Tuning a minibinder against KdpE

The target was KdpE, the transcriptional regulator of the KDP potassium transport operon, from the Rhizobium/Agrobacterium group. The sequence may cover just one domain.

Target: MLPQRVLIVEDEYLVAMDVETSLQSMGVETIDIATTLLQAKESLLREKPDCVLLDVSLSDGTSYELARHLREYSIPFGFVSGYGDTSGFPPDFAECHLLDKPFGEMELRAFVTKIMA

Starting 92-residue minibinder: GLRVLSAEHEREPLPRGRVRDVITLEVEHEDARGVRRRMVLRLTVVRLGRRPTEISGEQSARDDPESLQSLPPSAVVAMVRLAGRHLEALRQ

A model of the two together, with the target as the first chain:
Amino acid sequence: MLPQRVLIVEDEYLVAMDVETSLQSMGVETIDIATTLLQAKESLLREKPDCVLLDVSLSDGTSYELARHLREYSIPFGFVSGYGDTSGFPPDFAECHLLDKPFGEMELRAFVTKIMA
Amino acid sequence: GLRVLSAEHEREPLPRGRVRDVITLEVEHEDARGVRRRMVLRLTVVRLGRRPTEISGEQSARDDPESLQSLPPSAVVAMVRLAGRHLEALRQ
């Protein structure tokens, strides 16, 4: 099942735009981009997404507290990690969906499908 | 979404048979709230024949389109994909 509204939380705007373009090619209708944890919180207050693609590390901190919030409110999400992001990964996220950078469009599609399953 | 406003391609020969290709894109992104952001993206590829030996990318600073900043590897990969999609779309 493909989500209709996705929030991308990623501090590299160009990376976020690439992910957005891939999601658009898959048929996702509404995509919002947050480049900081603060922007992500503001976006969530405005509208509930169908899922969140959540980078582990952002310029204003790690995304672990935001991920706990998403889980508390039953908002589907998956972590996107770069090199070294998962060292010290909290054990309460051991079963979460994780997509390692770099990834292609096929890997992104499979990832989103698993999140929505 | 993303819209490419312009694309320029410069090619410079280098010593020992290499070539430097510089692709400069001006793009505009509109977020879900309708907020627009323009930026300049520059992709530099040094190659020998068809084989790239160096790839780097730069993007304009938020408040100064003339001030380009180097991109980390993940962002360069993203730029290559975005540039490729734009060039492919133009050829159709």

The site centred on a target helix carrying Y13, L14, V15, M17, D18, E20, T21, S22 and Q24. Around it lay E12 in a loop, I31 to I33 in a strand, R46 in another helix and the K101 to F103 loop. All structures and binding outcomes here came from prediction, with nothing measured in an assay. Every swap was on the binder, and each candidate was compared with the baseline, the best design up to that point.

The first candidate was H29→L/S74→Y. Strand residue H29 hydrogen-bonded to the target's Y13 and E20 and lay against M17, while helical S74 grazed target V15. With these swaps, the binder was predicted to bind less strongly. It had no reliable placement. Leucine cannot make histidine's hydrogen bonds, though the bulky tyrosine may share the blame.

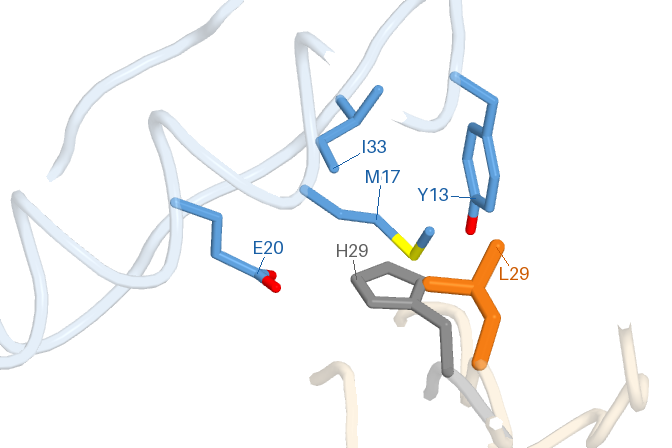
H29→L laid onto the baseline pose near target Y13, M17 and E20, with the old side chain gray, the new one orange and target residues blue. Throughout, dashed lines are the polar contacts of just the one model drawn; the description keeps to bonds found in a majority of the models.

Next came P72→K/R81→H. Loop residue P72 rested on target E12, and helical R81 formed a salt bridge with target D18 and a hydrogen bond to the F103 backbone. The pair seemed to enhance predicted affinity and became the baseline. K72 still touched E12, and H81 hydrogen-bonded to D18. Binder R33 also gained a salt bridge to target D32, and binder V77 met target P102. The shorter histidine may have let the helix settle better, but neither swap was tested alone.

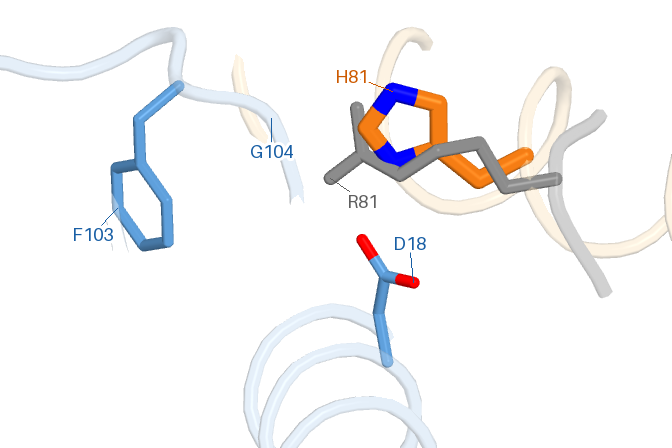
R81→H with target D18 and F103.

In L2→Y/A78→S, strand residue L2 had touched target M17, and helical A78 sat on target L14, V15 and D18. Computed affinity decreased relative to the baseline. Y2 reached L14 and hydrogen-bonded to D18, while S78 kept only V15. The pose shifted and binder H29 lost its hydrogen bonds, which probably outweighed the new contacts.

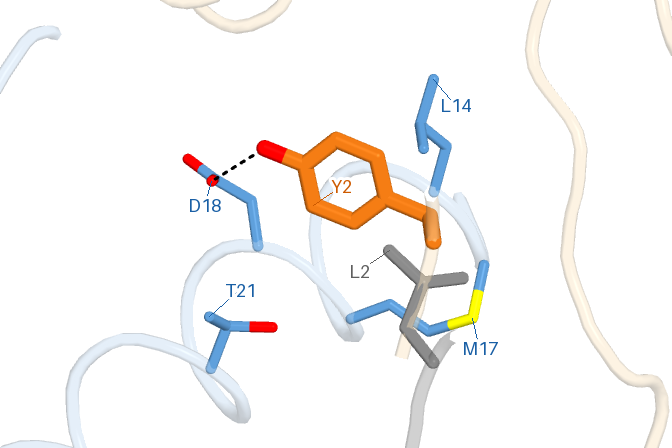
L2→Y with target L14, M17 and D18.

M79→V changed a helix residue that leaned on target L14. Edited this way, the binder was expected to bind more strongly, and the swap was kept. V79 hardly reached L14, but binder Q59 and A75 now did. Trimming the methionine apparently let its neighbours close around the leucine.

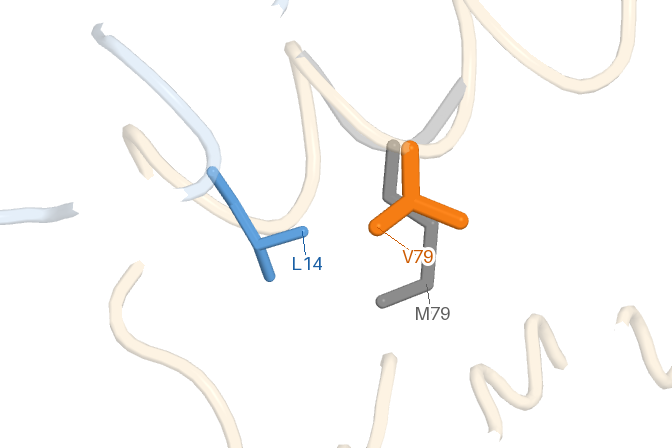
M79→V beside target L14.

H81→S/R85→E replaced two helix residues bonded to target D18, R85 through a salt bridge. R85 also contacted target T21 and S22. The swaps seemed to diminish predicted affinity sharply. No dependable pose emerged, plausibly because D18 lost both partners and faced another negative charge.

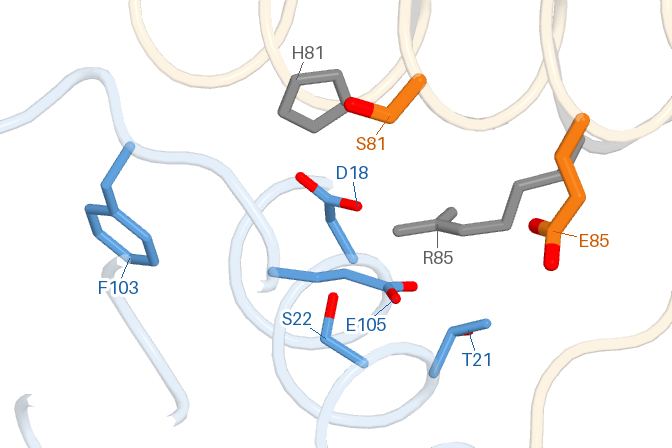
H81→S/R85→E laid onto the baseline pose near target D18, T21 and S22.

S74→R/A75→Y altered the start of the helix, where S74 now hydrogen-bonded to target E12 and A75 touched target L14. Modelled affinity fell far below the baseline. The docking was uncertain, and I suspect these large side chains lacked room.

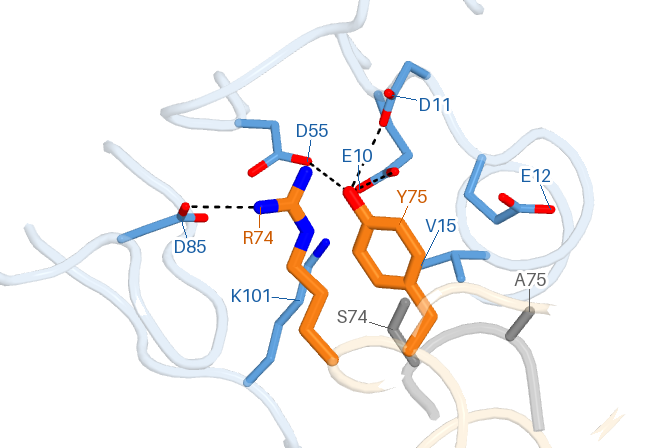
S74→R/A75→Y near target E12, V15 and K101.

In R33→Y/A78→L, loop residue R33 had paired with target D32 while sitting near the like-charged target R46, and A78 lay against target L14 and D18. This binder was predicted to bind much less strongly. It found no convincing pose, which could reflect the lost salt bridge, crowding at position 78, or both.

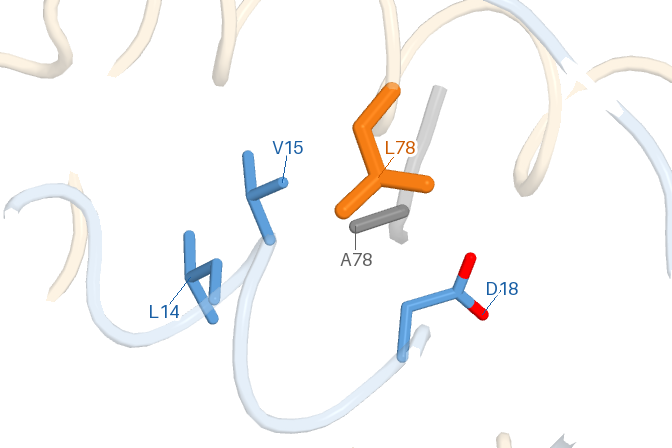
A78→L with target L14, V15 and D18.

K72→F/R85→E replaced a lysine that only brushed target E12 and the arginine paired with target D18. The combination seemed to cut predicted affinity severely. Again the placement was unreliable. Both candidates carrying E85 fared this way, consistent with repulsion from D18, although each included another swap.

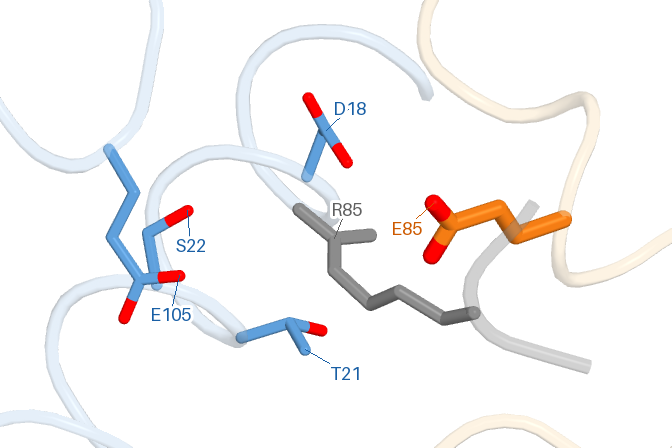
R85→E with target D18, T21 and S22.

S6→D/A32→S/V76→I followed. Loop residue A32 skimmed the target's I31 and D32, while strand residue S6 and helical V76 had no lasting target contact. Computed affinity increased, and all three were carried forward. Binder S32 hydrogen-bonded to target D32, while D6 and I76 stayed off the interface. A hydroxyl suits that carboxylate, but its share of the gain was not isolated.

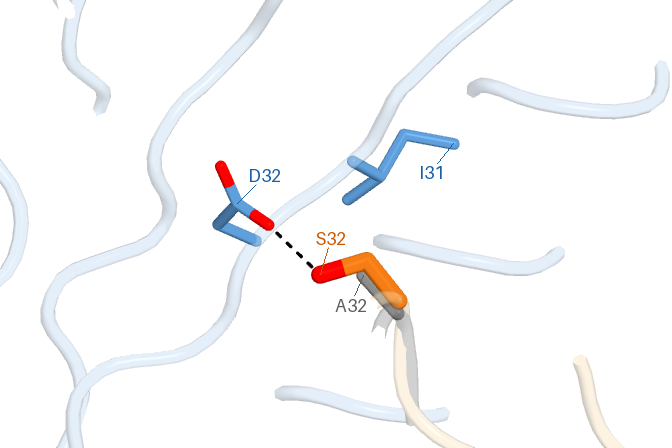
A32→S with target I31 and D32.

Q59→H/A75→T changed a strand residue and a helix residue that both touched target L14. With them swapped, the binder was expected to bind far more weakly. No trustworthy complex formed in the model. A ring and a branched side chain may have disturbed the close fit around L14.

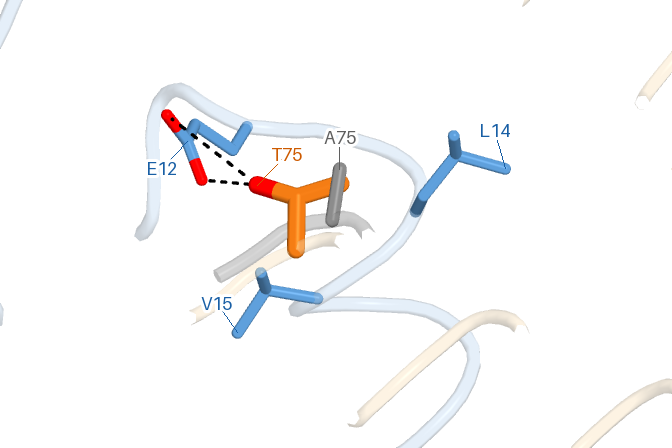
A75→T with target E12, L14 and V15.

L68→E changed a strand residue with no regular target contact. It seemed to diminish predicted affinity greatly. The pose became uncertain, which the contacts did not explain. Perhaps the leucine supported the binder's own fold.

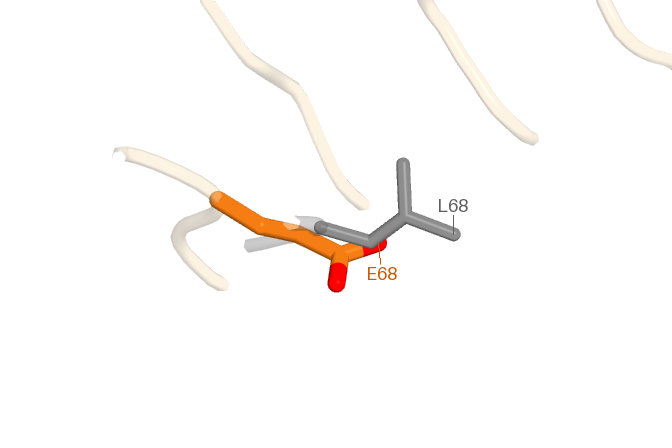
L68→E, with no target residue close enough to draw.

H29→V/S32→P replaced the histidine bonded to target Y13 and E20 and the serine bonded to target D32. Modelled affinity decreased relative to the baseline. V29 only touched Y13, P32 made no steady contact, and binder R37 and M39 lost touch with target Y13 and M17, respectively. Losing the hydrogen bonds probably loosened this edge.

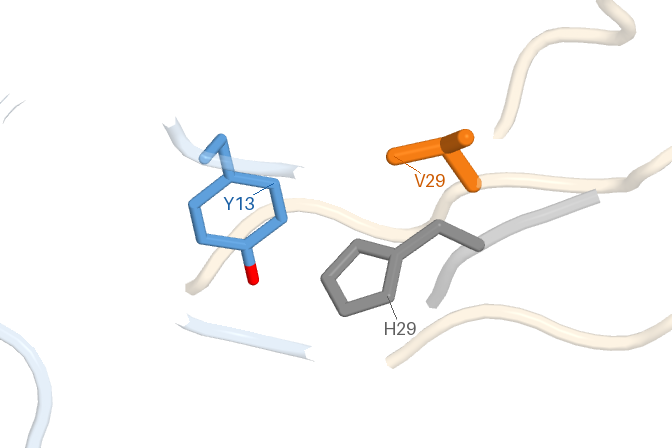
H29→V near target Y13, with the old binder laid onto the new pose.

L2→F/H29→E/S32→M altered the leucine on target M17 and the same two hydrogen-bonding residues. So edited, the binder was predicted to bind much less strongly. It could not be placed with confidence. E29 would have faced the target's acidic E20, one possible cause among three swaps.

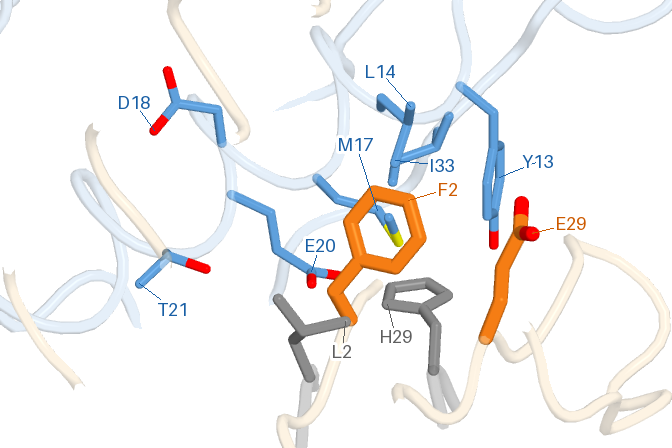
L2→F/H29→E laid onto the baseline pose near target Y13, M17 and E20.

R37→L changed a strand residue lying against target Y13. It seemed to leave predicted affinity about intact, and the baseline stayed. L37 also lay against Y13, suggesting that the contact relied on the side chain's carbons more than its charge.

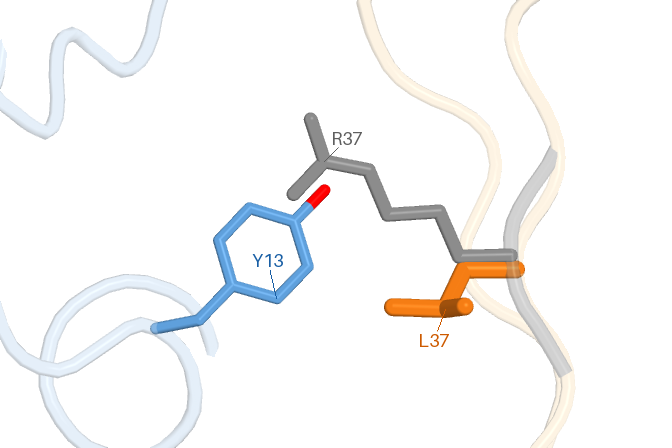
R37→L beside target Y13.

V19→T/L25→F involved two strand residues without steady target contacts. Computed affinity rose, making this the new baseline. Neither new residue engaged the target, and binder R85 lost its hydrogen bond to target S22. The contacts offered no explanation, though the binder's internal packing may have changed.

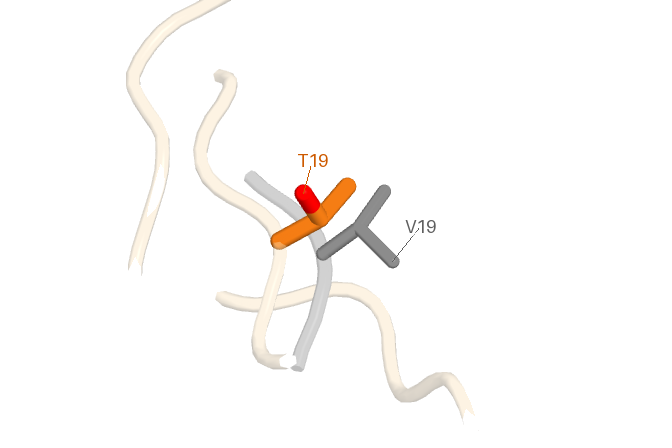
V19→T, with no target residue within drawing range.

In G1→H/L71→W/S74→W, terminal G1 had grazed target E20 and Q24, strand residue L71 touched target L14, and S74 bonded to target E12. This binder was expected to bind far less strongly. Its position was poorly defined, perhaps because two tryptophans overfilled the space near E12 and L14.

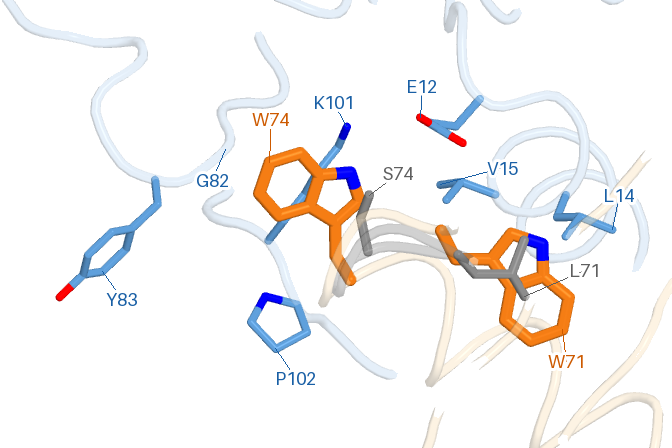
L71→W/S74→W near target E12, L14 and P102.

H81→F replaced the histidine hydrogen-bonded to target D18. The swap seemed to lower predicted affinity steeply. F81 still touched D18 but could not bond to it, and binder V77 lost target P102. Since this swap stood alone, it suggested that a ring without a hydrogen-bond donor was not enough.

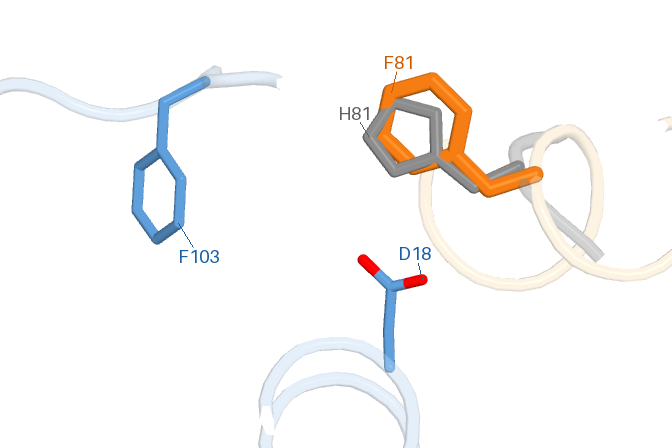
H81→F with target D18 and F103.

The best design overall carried S6→D/V19→T/L25→F/A32→S/P72→K/V76→I/M79→V/R81→H. It was predicted to bind far better than the start, with a confidently modelled interface.

Final sequence: GLRVLDAEHEREPLPRGRTRDVITFEVEHEDSRGVRRRMVLRLTVVRLGRRPTEISGEQSARDDPESLQSLKPSAIVAVVHLAGRHLEALRQ

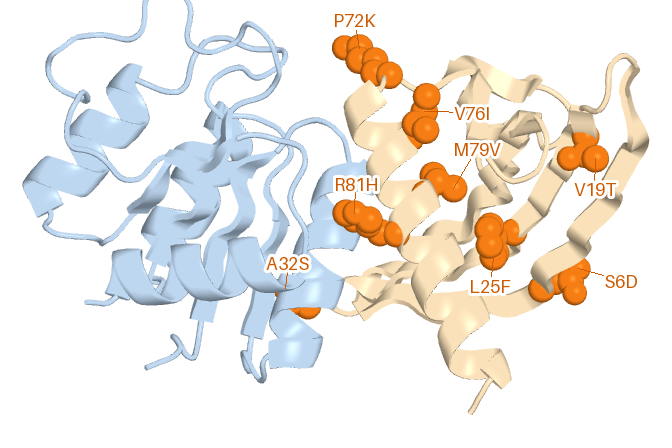
The final complex, with the target pale blue, the binder pale orange and side chains that differ from the start as orange spheres.

The predictions favored a close, mostly nonpolar fit around target L14, supplied by binder L41, Q59, L71, A75 and A78, with valine preferred over methionine at 79. Target Y13 and M17 were covered by binder L2, H29, M39 and either arginine or leucine at 37, while binder V77 rested on target P102.

They also favored a hydrogen-bond donor or positive charge at each of the target's nearby acids: binder H81 and R85 for D18, H29 for E20, S74 for E12 and S32 for D32. The things to avoid were phenylalanine at binder position 81 and glutamate at 68. On the less certain evidence of combined swaps, the predictions also disfavored replacing H29, putting an acid at 85 and adding bulk at 71, 74, 75 or 78.